# Editing a nanobody against a DNA repair methyltransferase

The target is methylated-DNA--[protein]-cysteine S-methyltransferase from Bacillaceae.

Target sequence: MNKGFFDQVYDLVAQIPRGHVVSYSQVAGMLEQPHNARVVGWAMRQSPPERNLPSHRVVKKSGELAPGFKNQRHLLEQEGVTFDQKGRVQMKQHNWNR

Starting nanobody, numbered sequentially along the chain: QVQLVESGGGLVQAGGSLRLSCAASGFTFSKRDMGWYRQAPGKQRELVAAISPSDITYYADFVKGRFTISRGNAKNTVYLQMNSLSVEDTAVYYCATIDPESPYPVEDEYWGQGTQVTVSS

Predicted starting complex, target first:
């Protein structure tokens, strides 16, 4: 596998099933670079629009959503994702199993 | 109030070097991730390099060890040292803030006006 790290991030994110979420640190860990959650964030920011990635399925470890992603909650709710009283994804129920 | 001002671009022969600078003001520079992007005519803007407040760095694959990003937090400045330039590096280079915890741009993401780099063969 000689793909660049950003392309590896995109390929993994494309596989997140409907109704599930992962955190930035989980993506880094799945790609065997557990200290590079920040680089995962940089990759997600630069995702090519033509890939049509389910970027809404990537959340913070706590289940918090991105503040600037106005439709993220709505998109996740359409997939059956539930939230706690503080607006965080209920991670025990919806976190994608590694 | 936020300003990012790039400088250091220009015309250079292939194989040459340039050092880009980006002076930042109007936000807490020492706590923000910073990046250099480029856009060639007819192409989408692409990330060249990024640096965190703790000097964690990233370089796009096309950089191939030729560029070095650094930051001077006391001077509120981010730098890109560009060596071994080729014609394919010709582009407008932009300095920007990056929020790594959002997959989409947020309101606090700021961009400079850009500096032209032209590499002649």
């Amino acid at each position: 596998m000689n793909k660049g790290f950003f392309d590896q991030v995109y390929d993994l994110v494309a596989q997140i099933p409907r109704g599930h979420v992962v955190s930035y640190s989980q993506v880094a860990g799945m790609l065997e670079q557990p200290h590079n959650a920040r680089v995962v964030g940089w990759a997600m920011r630069q995702s090519p629009p033509e890939r049509n990635l389910p970027s809404h399925r990537v959340v913070k470890k706590s289940g918090e959503l991105a503040p600037g992603f106005k439709n993220q909650r709505h998109l996740l709710e359409q997939e059956g994702v539930t939230f706690d009283q503080k607006g965080r994804v209920q991670m025990k129920q919806h976190n994608w199993n590694r | 109030q936020v300003q990012l001002v790039e400088s250091g671009g220009g015309l250079v022969q292939a194989g040459g070097s340039l050092r880009l600078s980006c002076a930042a003001s109007g936000f807490t520079f020492s706590k923000r991730d910073m990046g250099w992007y480029r856009q060639a005519p007819g192409k989408q803007r692409e990330l060249v390099a990024a640096i965190s407040p703790s000097d964690i760095t990233y370089y796009a694959d096309f950089v191939k060890g030729r560029f070095t990003i650094s930051r001077g937090n006391a001077k509120n400045t981010v730098y890109l040292q560009m060596n071994s330039l080729s014609v394919e590096d010709t582009a407008v280079y932009y300095c920007a803030t990056i929020d790594p915890e959002s997959p989409y741009p947020v309101e606090d993401e700021y961009w400079g006006q850009g500096t032209q780099v032209t590499v002649s063969s």

All structures and effects described here are a model's predictions, plausible but untested by experiment.

1. The first variant changes the binder's CDR3 loop, D to P at position 99 and V to T at position 106. Predicted affinity increases. P99 rests against target R45, which the aspartate only grazed, and position 106 shifts from target G68 to P67. Binder S102 gains a hydrogen bond to the P67 backbone. These gains seem to outweigh losing binder P100's contact with target R38 and binder E101's salt bridge to target K60. This variant becomes the parent, the design on which further edits are made.

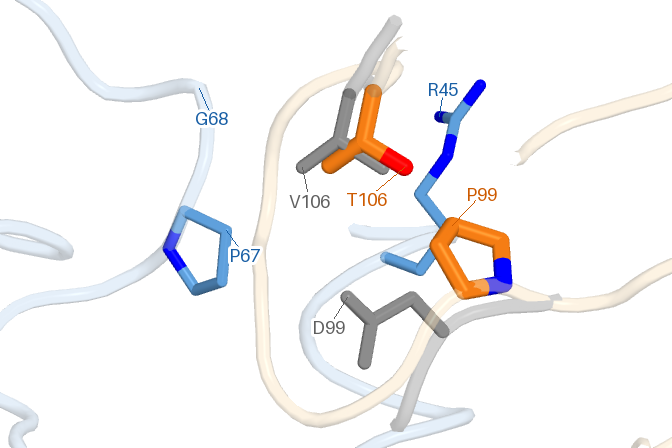
D to P at 99 and V to T at 106 beside target R45, P67 and G68, with old side chains gray, new ones orange and target residues blue. Only one of the repeated predictions is pictured each time, with dashes for its possible hydrogen bonds; a bond that most other predictions lack is treated as absent in the text.

2. With A to V at position 50 in CDR2 and P to Y at position 103 in CDR3, the variant is a poorer predicted binder than the parent. Position 50 still meets target W42, but position 103 leaves target S55 and F69 for Y24 and A66. Binder E101 loses its backbone hydrogen bond to Y24, and binder Y37 loses contact with target Q46. The tyrosine may displace the loop, though the valine could also contribute.

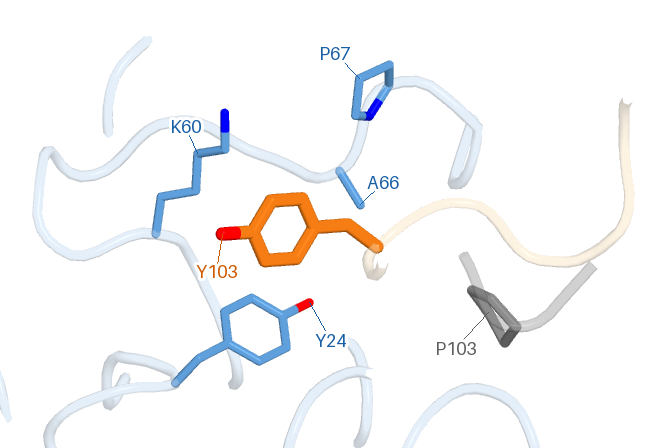
P to Y at 103 near target Y24, K60, A66 and P67, with the old binder laid onto the new pose.

3. Changing D to E at position 33 in CDR1 and P to L at position 105 in CDR3 is expected to reduce affinity sharply. In the parent, D33 forms a salt bridge with target R38 and a hydrogen bond to target W42, while P105 lies against target R45. The model cannot place the variant reliably. Glutamate keeps the charge but may reach too far, although the lost proline could matter too.

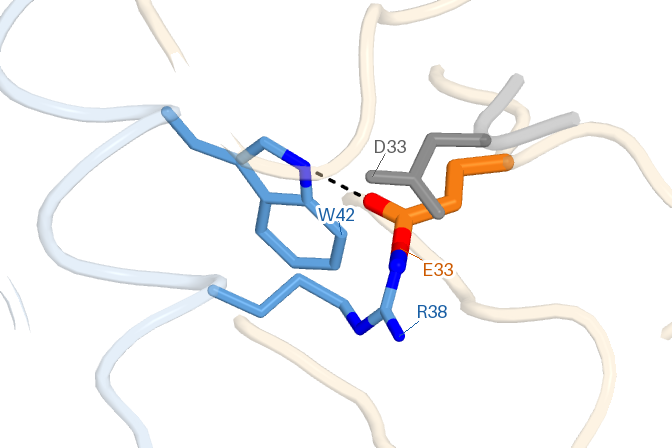
D to E at 33, with target R38 and W42.

4. The edits Y to F at position 104 and E to P at position 107, both in CDR3, leave predicted affinity about the same. F104 keeps the contact with target F69 and adds G68, suggesting that the tyrosine's hydroxyl is dispensable. Neither residue at 107 touches the target consistently. The parent is retained.

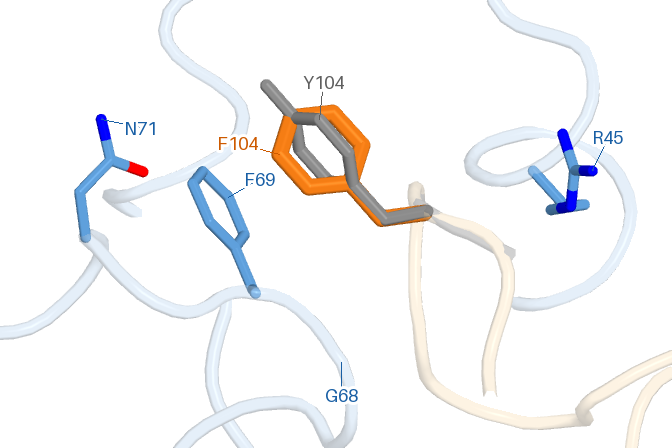
Y to F at 104, with target R45, G68 and F69.

5. This variant carries I to T at position 56 and Y to K at position 58, in CDR2, and is predicted to bind far more weakly. The parent's Y58 covers target F6, V39 and W42, whereas I56 only skims N36, V39 and W42. No dependable complex emerges, plausibly because a flexible, charged lysine is a poor substitute for a ring on this hydrophobic patch.

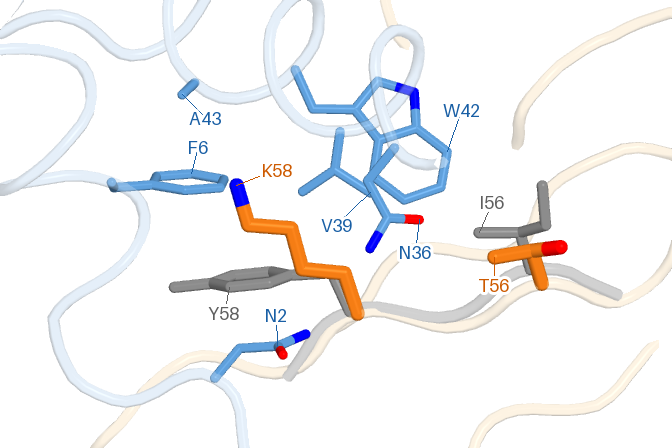
I to T at 56 and Y to K at 58, laid onto the parent's pose near target F6, N36, V39 and W42.

6. Combining D to G at position 33 with A to V at position 50 greatly decreases predicted affinity. Glycine removes the side chain that bonds to target R38 and W42, and valine adds bulk where alanine sat against W42. The variant's placement is uncertain, and either edit could be responsible.

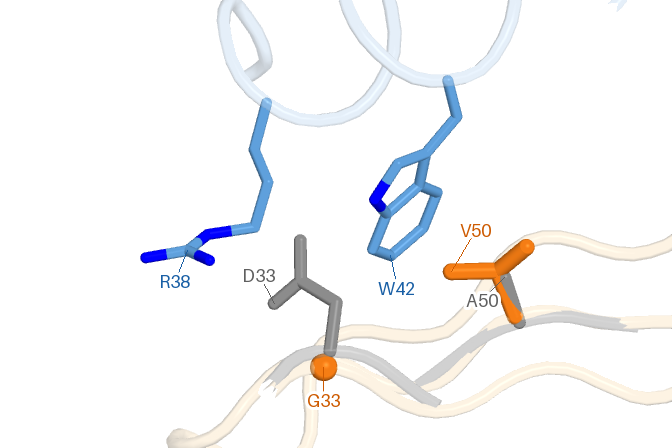
D to G at 33 and A to V at 50, laid onto the parent's pose beside target R38 and W42.

7. In CDR3, E to D at position 101 and Y to V at position 104 are together expected to enhance affinity. D101 keeps the backbone hydrogen bond to target Y24 and the contacts with Y24 and K60. V104 still meets target F69, so that contact needs no aromatic ring. Binder T106 slips away from target P67. The contacts do not explain the gain. This variant is the new parent.

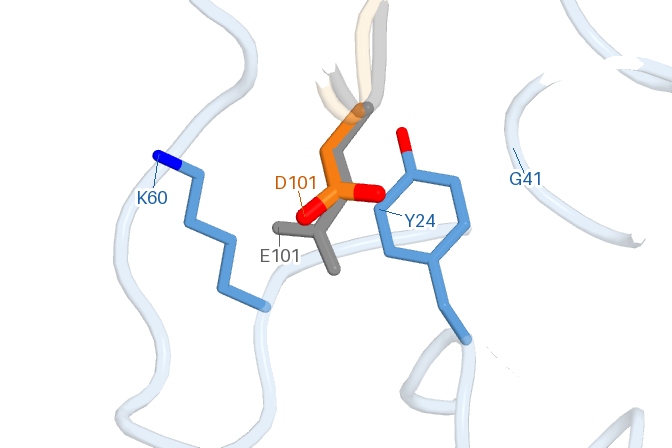
E to D at 101, with target Y24, G41 and K60.

8. With P to D at position 53 in CDR2 and P to H at position 103, predicted affinity is essentially unchanged. D53 forms a salt bridge with target R38, which the proline hardly reached. H103 keeps target M44 and F69, adds Y24, V58 and A66, and hydrogen-bonds to Y24 and the S55 backbone. The cost of stripping water from polar groups may cancel the benefit of the added contacts. Neither edit is kept.

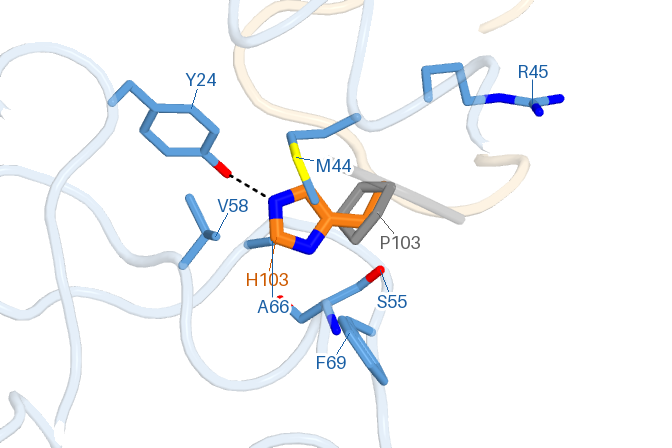
P to H at 103 among target Y24, M44, S55, V58, A66 and F69.

9. The variant with Y to F at position 58 and S to F at position 102 is far inferior by the score. F58 keeps the contacts with target F6, V39 and W42. In CDR3, the parent's S102 only brushes target Y24, R45 and A66, while F102 presses against R45 and A66 through G68. The ring may crowd the loop, but the hydroxyl lost at 58 cannot be ruled out.

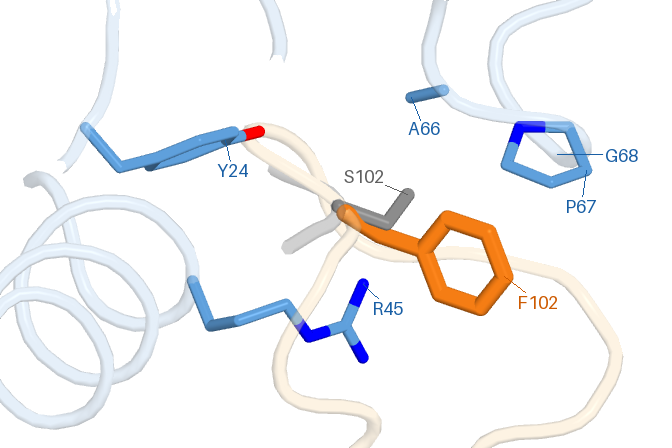
S to F at 102, with target Y24, R45, A66, P67 and G68.

10. After D to M at position 33 and S to D at position 52 in CDR2, predicted affinity decreases steeply. Both original residues sit against target R38 and W42, and the variant has no trustworthy pose. Methionine cannot form the salt bridge, and a nearby aspartate apparently does not make up for it.

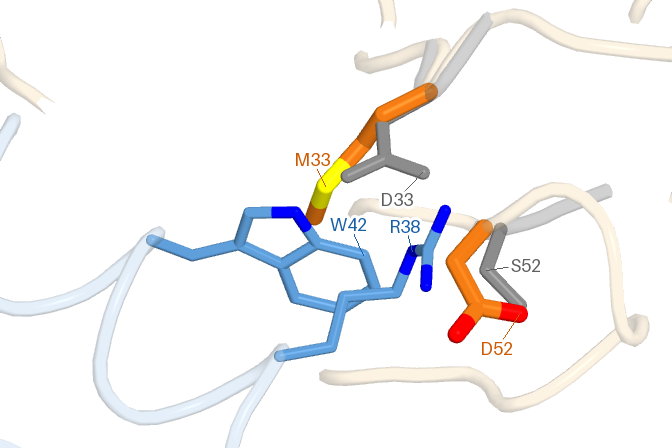
D to M at 33 and S to D at 52, laid onto the parent's pose beside target R38 and W42.

11. Editing S to Y at position 52 and I to Y at position 98 in CDR3 gives a much poorer predicted binder. In the parent both residues touch target W42, and S52 also meets target R38. The model finds no convincing arrangement, perhaps because the space around W42 cannot take these larger rings.

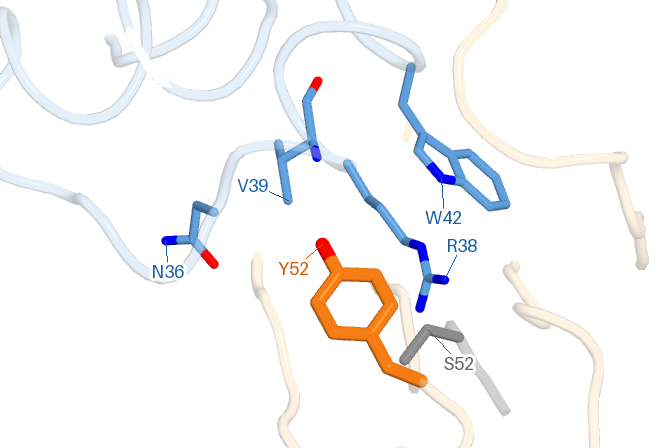
S to Y at 52, with target N36, R38, V39 and W42.

12. The pair S to I at position 102 and T to N at position 106 is expected to reduce affinity greatly. I102 leans on target G68, while N106, like the threonine, makes only glancing contact. Binder P103 loses target S55 and binder P105 loses target R45, suggesting that the edits unseat the loop between them.

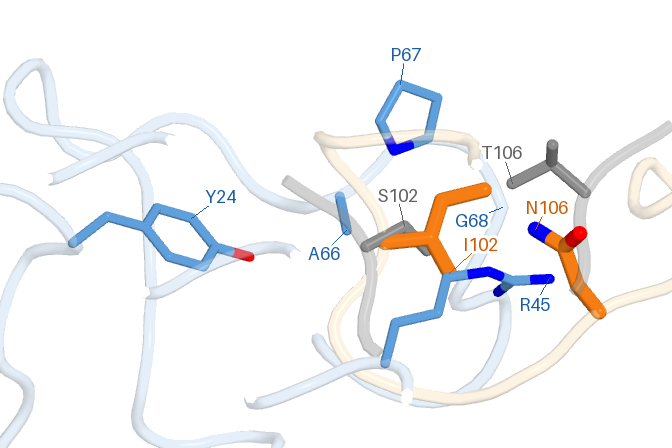
S to I at 102 and T to N at 106, with target Y24, R45, P67 and G68.

13. With D to E at position 33 and S to M at position 102, the nanobody is predicted to bind much more weakly. Its position on the target is unresolved. The glutamate fares as it did with a different partner in variant 3, strengthening the inference that target R38 and W42 suit aspartate's shorter reach.

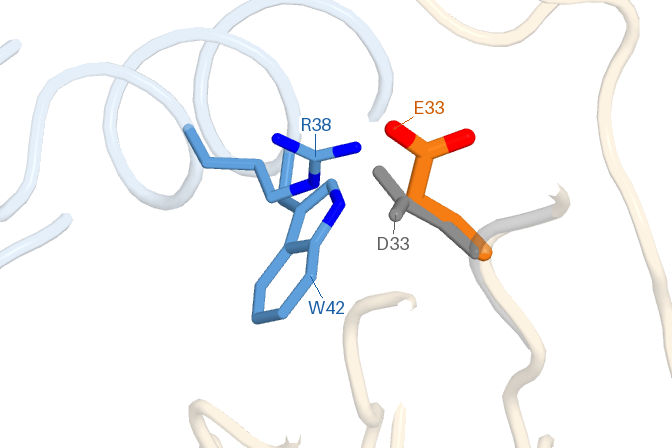
D to E at 33, laid onto the parent's pose beside target R38 and W42.

14. Pairing D to Q at position 33 with A to Y at position 50 yields a variant far inferior by the score. No reliable pose is available to explain why. Glutamine lacks the charge that complements target R38, and tyrosine probably overfills the alanine's place against target W42.

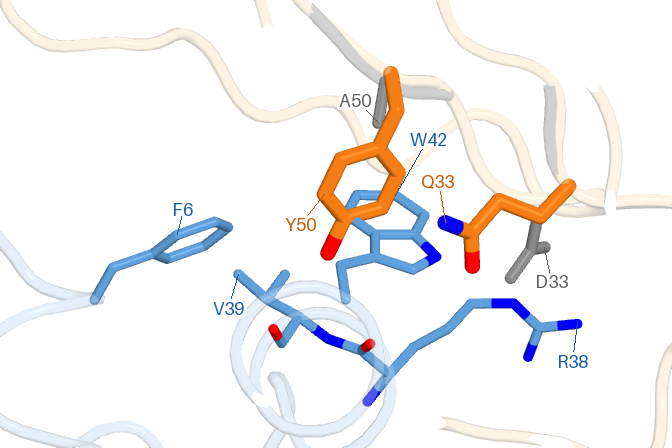
D to Q at 33 and A to Y at 50, laid onto the parent's pose near target F6, R38, V39 and W42.

15. The edits I to M at position 98 and S to W at position 102 cause a large decrease in predicted affinity. M98 retains target W42, and W102 reaches target K60, A66 and P67. Binder P103 trades target S55 for Y24, while binder D101 and S52 lose target K60 and W42 respectively. Bulk at 102 seems to win contacts at its neighbors' expense.

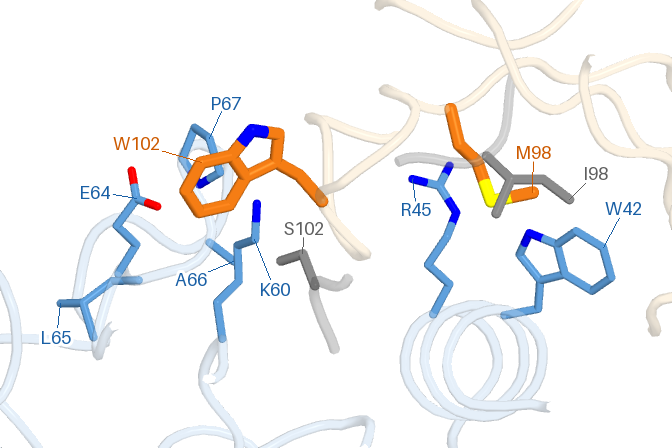
I to M at 98 and S to W at 102 near target W42, K60, A66 and P67, with the old binder laid onto the new pose.

16. With T to I at position 57 in CDR2 and E to P at position 107, the variant is predicted to bind far more tightly. Position 57 still only grazes target W42, and 107 still has no lasting contact. However, binder I56 now settles against target R38 and W42, and binder P100 regains R38. The effect is probably indirect, through loop shape. The neutral result with P107 in variant 4 hints that I57 matters more, but neither edit is tested alone. Both are kept.

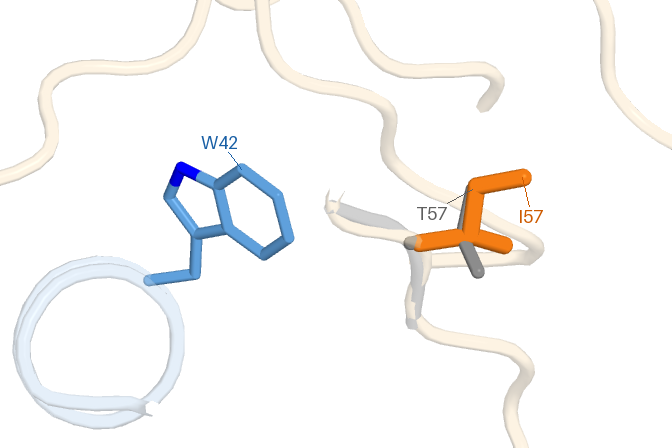
T to I at 57, with target W42.

Variant 16 is the best design overall and a far better predicted binder than the start. It carries I57, P99, D101, V104, T106 and P107.

Final sequence: QVQLVESGGGLVQAGGSLRLSCAASGFTFSKRDMGWYRQAPGKQRELVAAISPSDIIYYADFVKGRFTISRGNAKNTVYLQMNSLSVEDTAVYYCATIPPDSPVPTPDEYWGQGTQVTVSS

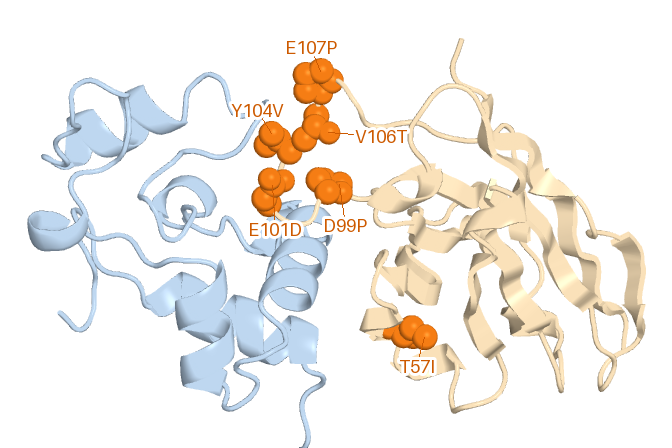
The final complex, with the target pale blue, the binder pale orange and side chains that differ from the start as orange spheres.

The predictions favor a binder fitted closely around target R38 and W42. That means aspartate at binder position 33, small residues at 50 and 52, isoleucines at 56 and 98, and tyrosine at 58 over target F6, V39 and W42. Framework residues Y37 and L47 extend the interface to target Q46.

In CDR3, they favor compact side chains: prolines at 99 and 105 against target R45, at 100 against R38, and at 103 against M44, S55 and F69. Binder S102 hydrogen-bonds to the target P67 backbone, and valine suffices at 104. Binder D101 and E109 supply negative charges for target K60 and R45.

The predictions disfavor replacing binder D33, enlarging S102, putting lysine at 58 or crowding target W42, although each lesson rests on paired edits. Extra contacts alone do not ensure higher predicted affinity, and residues with little direct contact, such as the binder's I57 and P107, deserve attention.